# Recognizing a helix and a strand on a HicA toxin

The target, a bacterial addiction module toxin of the HicA family, offers a site of mixed chemistry. A short strand carries both an acidic and a basic side chain, with a helix on one side and a glycine-rich loop at its end. A binder must accommodate opposite charges, exposed backbone and nonpolar surface within a small area.

Target sequence: MNTATKLLNAMRQNPNDWAMAKLLTVAKQHGIEVRSTGGSHHVFSHPSAKDPLSVPAHRPIKAIYIKRFVALIDQILE

Starting binder, a nanobody: QVQLQESGGGLVQAGDSLRLSCAASGRTDGIGIMGWFRQAPGKEREFVAASGLYTSYRDSVKGRFTISRNNAKNTVYLQMNSLKPEDTAVYYCVASKRVYVVDMAIREKYDYWGQGTQVTVSS

Predicted structure:
């Protein structure tokens, strides 16, 4: 099991205390393109996901955004 | 809104080294990827190297060329060793506000392009 898969599983179990670098590791594993919005937000997009997800880059990332990020991955995996 | 200025091109002999530099200015916040394309006379622009969340090289330059960045200066460098006549081209600096892309060799992923610097490698 690679690092990105372990990170995703950990996010599912506990969505608290995550930083953007970990989301980028998972995004790379799943072919999710990432765009910066003036440095304040990262926008995650993938053809298999209905809507892009905007996540504030401020540490730590609030748990609601981690839950939304996991949901984005789940859409892609279907 | 982003200006890219290349430097370091020139005429060298096969086997020599050159170091290209490219500085970004203007509204540079959010630049996540910087890199290089090149175009030989009569050919299409082709990917050389790019650096961002990961680093990617065209296969024909792997082991000879090294890309590096100084993010504080918004500057990307291309160290070109063991130059061959086939490396002769105009080298274009490129930049993107994307942080991660699946394929860095796709031209359309780059929002900003420099005017180019000539590299000529004689045998």
């Amino acid at each position: 099991m690679n690092t990105a898969t372990k990170l995703l599983n950990a996010m599912r179990q506990n969505p608290n205390d995550w930083a953007m670098a970990k989301l980028l590791t998972v995004a790379k594993q799943h072919g999710i393109e990432v765009r910066s919005t003036g440095g304040s937000h990262h926008v995650f997009s993938h053809p298999s996901a209905k809507d892009p997800l905007s996540v504030p880059a401020h540490r730590p990332i609030k748990a609601i955004y981690i839950k939304r990020f996991v949901a984005l991955i789940d859409q892609i995996l279907e | 809104q982003v200006q890219l200025q290349e430097s370091g091109g020139g005429l060298v002999q096969a086997g020599d080294s050159l170091r290209l530099s490219c500085a970004a200015s203007g509204r540079t916040d959010g630049i996540g990827i910087m890199g290089w394309f090149r175009q030989a006379p009569g050919k299409e622009r082709e990917f050389v190297a790019a650096s961002g969340l990961y680093t990617s090289y065209r296969d024909s330059v792997k082991g000879r060329f090294t890309i590096s960045r100084n993010n504080a200066k918004n500057t990307v460098y291309l160290q070109m060793n063991s130059l061959k006549p086939e490396d002769t081209a105009v080298y274009y600096c490129v930049a993107s506000k994307r942080v991660y892309v699946v394929d860095m060799a796709i031209r359309e992923k780059y929002d900003y392009w420099g005017q180019g610097t000539q590299v000529t490698v004689s045998s």

Residues are numbered sequentially along each chain, without an antibody numbering scheme. Nothing here is measured; every structure and outcome is a computed prediction.

In the starting model, the binder's CDR3 loop runs along target strand residues E33 to S36, sharing backbone hydrogen bonds with V34 and S36. The binder's CDR2 touches L24 on the target helix, and its CDR1 touches G38 in the target loop.

## Trial 1: V101N

Binder V101, in CDR3, rests against target E33. With asparagine in its place, the variant is predicted to bind less strongly than the running best, which is still the starting design.

No reliable pose emerges, so the new contacts are unknown. Valine's branched side chain favors an extended backbone, and asparagine may hold this stretch less well.

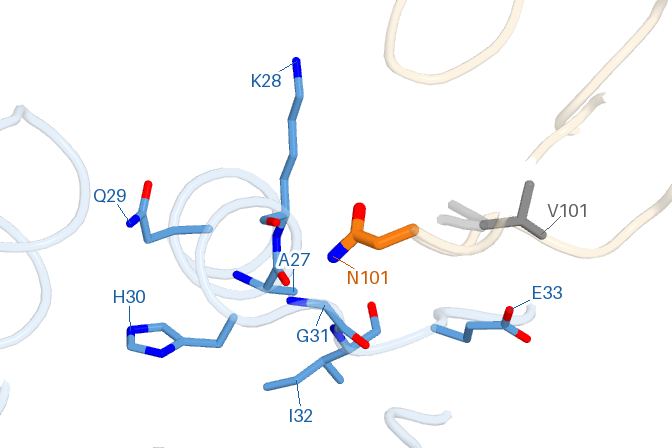
V101N laid onto the earlier design's pose near target residues A27 to E33, with the old side chain gray, the new one orange and the target's residues blue. Only one of the repeated predictions is pictured each time, with dashes for its possible hydrogen bonds; the discussion ignores those that don't recur across predictions.

## Trial 2: V102I

The next CDR3 residue, V102, lies against target G31. The V102I variant's predicted binding is judged far worse than that of the running best.

The variant cannot be placed on the target with confidence. An added methylene group may crowd the close approach to glycine, but no contacts are available to explain so large an effect.

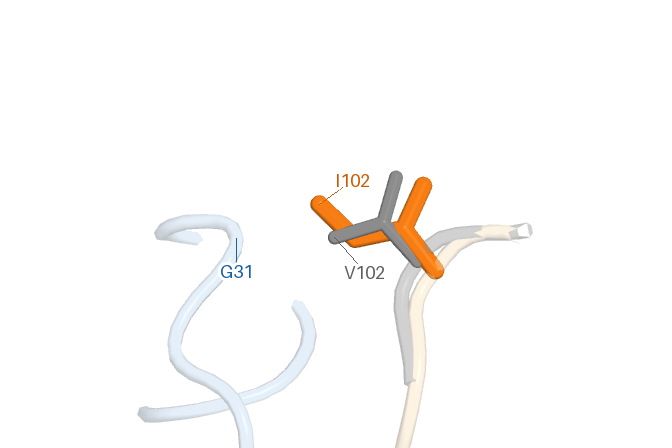
V102I shown with target G31.

## Trial 3: K97E

Binder K97, in CDR3, shares a backbone hydrogen bond with target S36. For K97E, the predicted affinity is improved.

E97 keeps that bond and adds a salt bridge to target R35. Reversing the charge probably helps because the starting loop presents positive residues, K97 and R98, to a positive part of the target. K97E is carried forward.

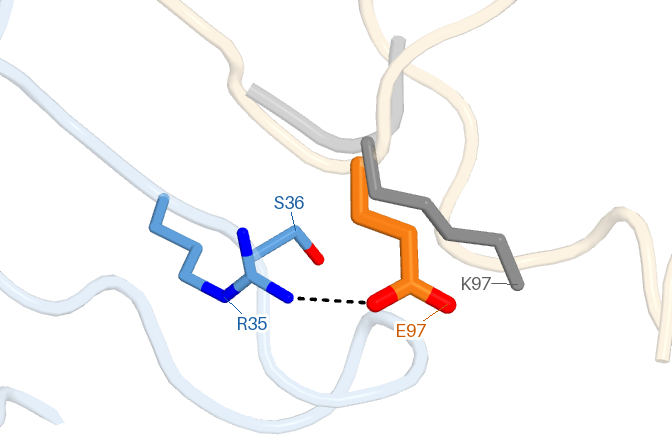
K97E beside target R35 and S36.

## Trial 4: G30L

Binder G30, in CDR1, only grazes target S36, G38 and G39. Engineered into the running best, G30L is predicted to loosen binding greatly.

No dependable pose is found. The glycine's light contact need not mean spare room: a side chain may collide with the target loop, or CDR1 may need a backbone shape that glycine adopts most easily.

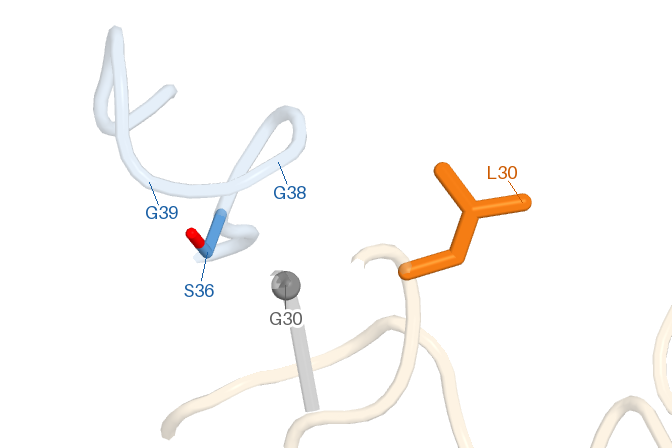
G30L with target S36, G38 and G39.

## Trial 5: V102M

Methionine now replaces binder V102, which sits against target G31. The variant is expected to bind less strongly than the running best.

M102 hardly reaches G31, and binder V99 loses its contact with target L24. The long, flexible side chain seems to seat the loop less well. Together with the isoleucine result, this suggests that the position suits a compact residue better than a larger hydrophobic one.

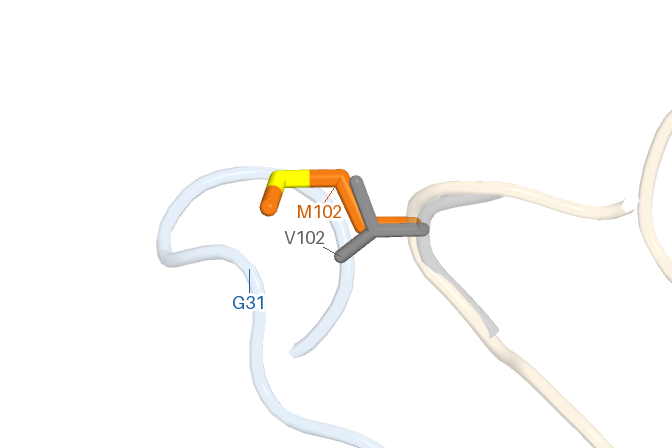
V102M near target G31.

## Trial 6: V99Y

Binder V99, in CDR3, nestles among target L24, V34, S36 and H42, and its backbone hydrogen bonds with V34. Compared with the running best, V99Y is judged far worse in predicted binding.

The modelling yields no trustworthy arrangement of the complex. A rigid phenol ring is probably too large for this recess, and forcing it in could pull apart the paired backbones.

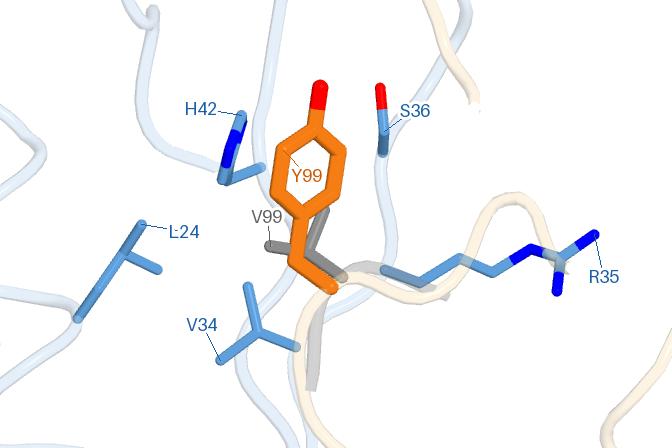
V99Y among target L24, V34, R35, S36 and H42.

## Trial 7: G30T

Threonine is tried at binder G30, where glycine brushes target S36, G38 and G39. The predicted affinity of G30T is severely compromised.

Again the pose is uncertain. A smaller, polar side chain fares as poorly as leucine, which suggests a need for glycine's size or backbone freedom, though the two cannot be told apart here.

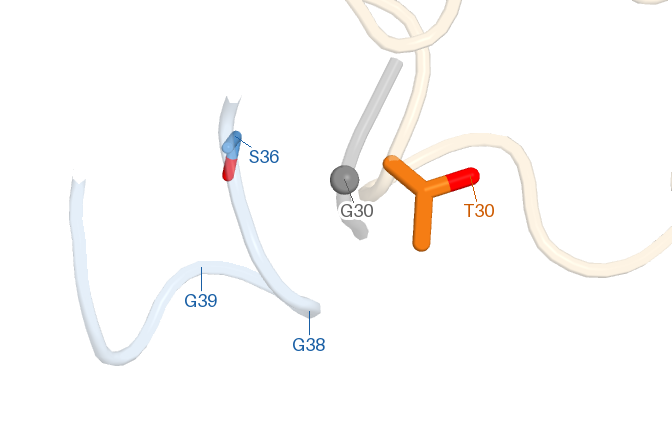
G30T next to target S36, G38 and G39.

## Trial 8: Y100Q

Binder Y100, in CDR3, spreads across target K28, G31, I32 and V34 and pairs its backbone with V34. Introduced into the running best, Y100Q is predicted to loosen binding.

Q100 retains the backbone pairing, touches K28 and V34, and forms a hydrogen bond to the backbone of target L24. Binder Y54 also reaches K28. However, the contacts with G31 and I32 disappear, and binder V99 loses L24 and H42. The new hydrogen bond apparently does not pay for placing an amide on a largely nonpolar patch and disturbing its neighbor.

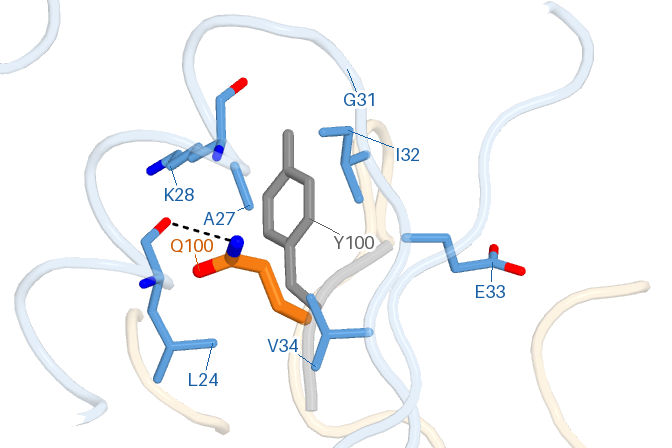
Y100Q with target L24, A27, K28 and G31 to V34.

## Trial 9: Y100V

Valine replaces the same tyrosine, which covers target K28, G31, I32 and V34. This variant is predicted to bind more strongly than the running best.

V100 keeps the backbone pairing and fits against L24, K28 and V34, while binder L53 and Y54, both in CDR2, gain contact with K28. Removing the ring may let CDR2 approach the helix. Glutamine also admits Y54, however, so the likely advantage is a side chain that is compact and nonpolar as well as suited to a strand. Y100V is carried forward with K97E.

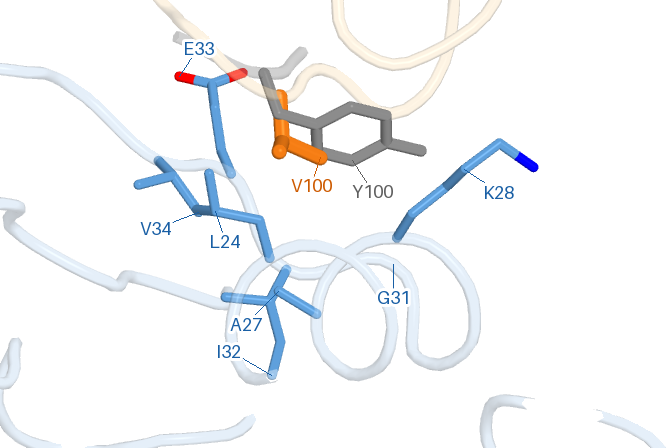
Y100V with target L24, A27, K28 and G31 to V34.

## Trial 10: R98Y

Binder R98, in CDR3, lies against target E33 and R35, forming a salt bridge with the first while bringing like charge close to the second. Predicted binding for R98Y is judged far better than for the running best.

Y98 lies against both residues without carrying a charge. Binder D111 now forms a salt bridge with R35, and binder V102 gains packing and a backbone hydrogen bond with E33. Relief of repulsion, together with a flat ring covering both side chains, plausibly outweighs the lost salt bridge. R98Y joins the running best.

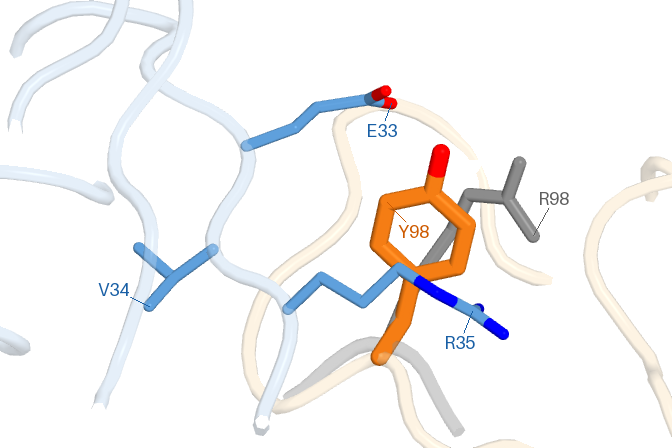
R98Y beside target E33, V34 and R35.

## Trial 11: V99L

In the running best, binder V99 touches target L24 and H42 and pairs its backbone with V34. For V99L, predicted affinity is essentially unaltered.

L99 keeps these interactions and also packs against V34 and S36. The recess appears to accept a somewhat larger aliphatic group, unlike tyrosine's ring, but the added contact brings no clear gain. Valine stays.

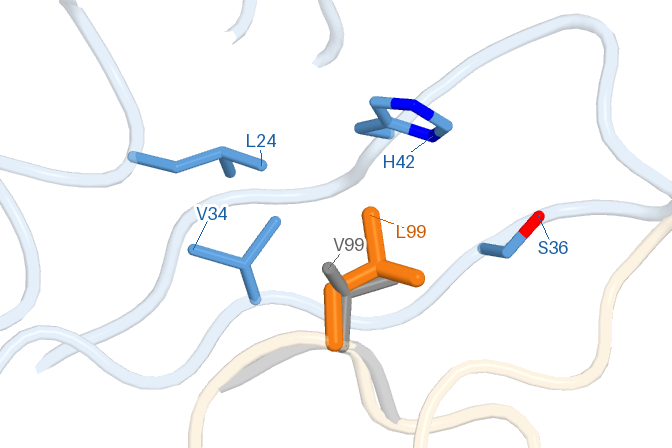
V99L among target L24, V34, S36 and H42.

## Trial 12: Y54F

Binder Y54, in CDR2, leans on target K28. Built into the running best, Y54F is predicted to preserve binding at about the same level.

F54 makes the same contact, suggesting that the ring does the packing and the hydroxyl adds little. Tyrosine is retained.

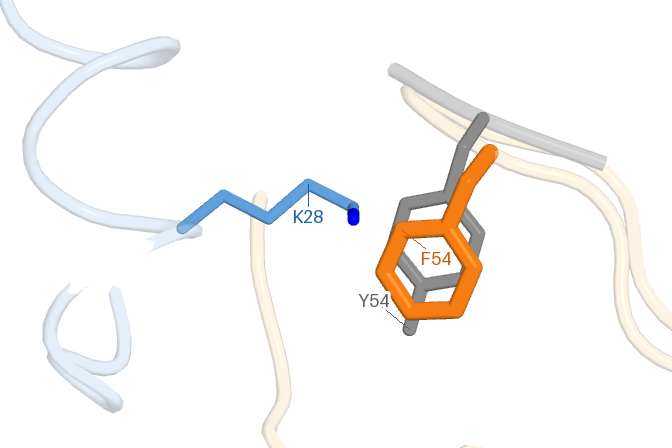
Y54F against target K28.

## Trial 13: S96G

Binder S96, near the start of CDR3, makes only a glancing contact with target R35. The S96G variant is predicted to bind less strongly than the running best.

G96 has no persistent contact with the target. So small a loss hardly explains the result; glycine may instead make the backbone too flexible just before it pairs with the target strand.

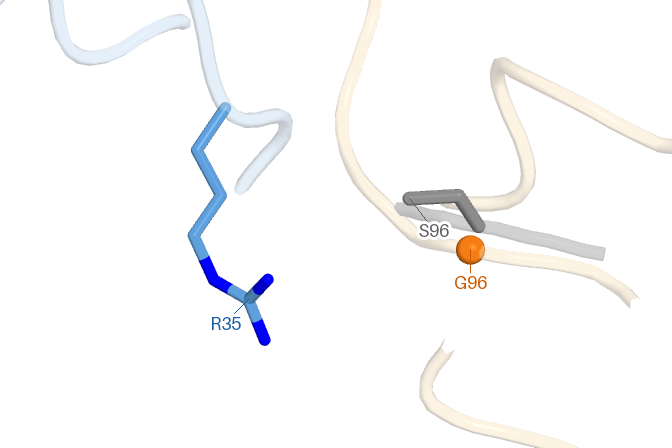
S96G near target R35.

## Trial 14: Y98F

Binder Y98 covers target E33 and R35. Set against the running best, Y98F is judged about equivalent in predicted binding.

F98 covers the same residues, so the benefit at this position seems not to depend on the hydroxyl. The running best keeps tyrosine.

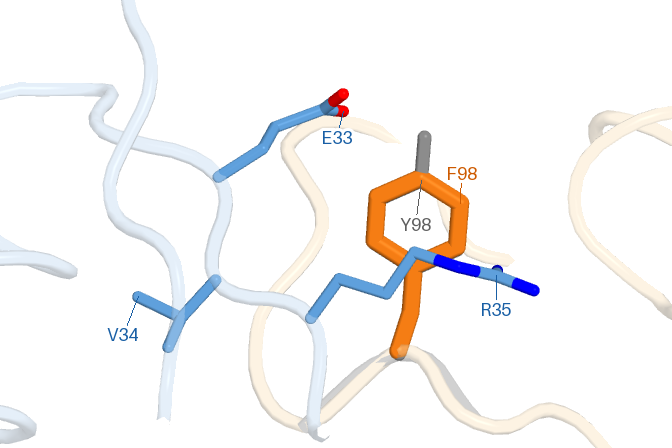
Y98F beside target E33, V34 and R35.

## Trial 15: Y98L

Leucine now replaces the Y98 ring that spans target E33 and R35. The predicted affinity of Y98L is compromised.

L98 touches R35 but no longer E33, and a new contact between binder V99 and target S36 does not compensate. Leucine is uncharged too, so neutrality alone seems insufficient. The broad aromatic face shared by tyrosine and phenylalanine probably matters, both for reaching E33 and for lying against arginine's planar head group.

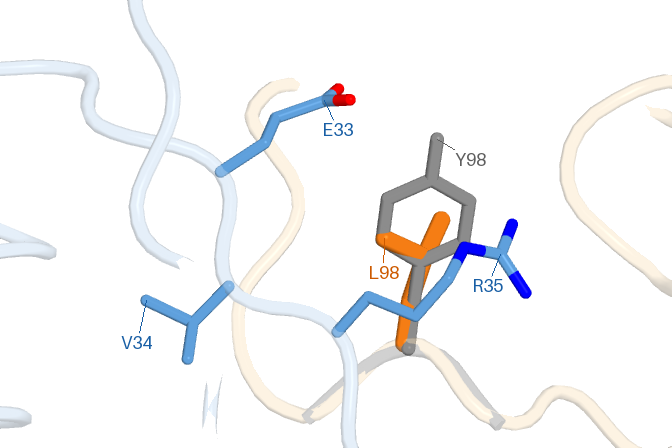
Y98L with target E33, V34 and R35.

## Trial 16: K109R

Binder K109, later in CDR3, forms a salt bridge with target E33. Placed in the running best, K109R is predicted to leave binding about as it is.

R109 keeps the salt bridge and adds packing against E33, while binder L53 loses contact with target K28. Either positive side chain appears adequate, and lysine remains.

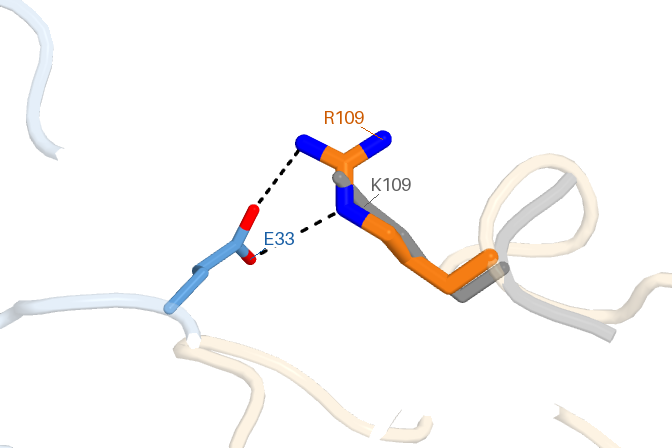
K109R next to target E33.

## The resulting design

The best design overall carries K97E+R98Y+Y100V. Its modelled interface is confident, and its predicted binding is far better than that of the starting nanobody.

Final sequence: QVQLQESGGGLVQAGDSLRLSCAASGRTDGIGIMGWFRQAPGKEREFVAASGLYTSYRDSVKGRFTISRNNAKNTVYLQMNSLKPEDTAVYYCVASEYVVVVDMAIREKYDYWGQGTQVTVSS

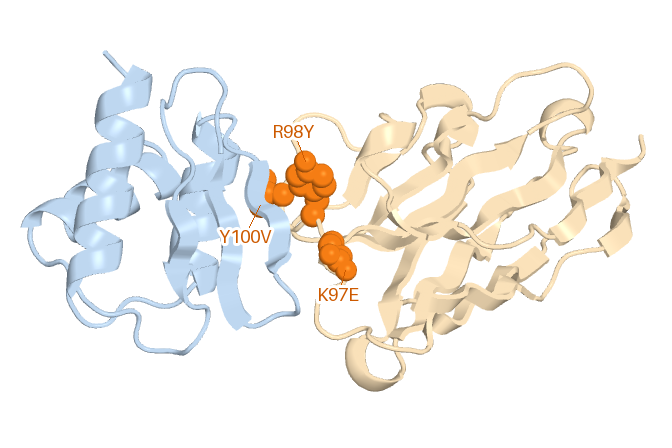
The whole final complex, with the target pale blue, the binder pale orange and the side chains that differ from the start as orange spheres.

## What the target asks of a binder

The predictions favor a CDR3 that pairs its backbone with the target strand, through binder residues 99 and 100 at V34 and residue 97 at S36. Around target R35, they favor acidic partners, E97 and D111, and an aromatic ring at binder position 98 that also reaches target E33. Lysine or arginine at binder position 109 supplies the opposite charge for E33.

Toward the helix, they favor modest nonpolar side chains: valine or leucine at binder position 99, and valine at 100. Binder L53 and an aromatic residue at 54 complete the packing around target L24 and K28.

The predictions disfavor positive charge beside target R35, tyrosine at binder position 99, glutamine at 100, asparagine at 101 and larger residues at 102. They also favor keeping binder G30 and S96, which scarcely touch the target yet tolerate none of the replacements tried.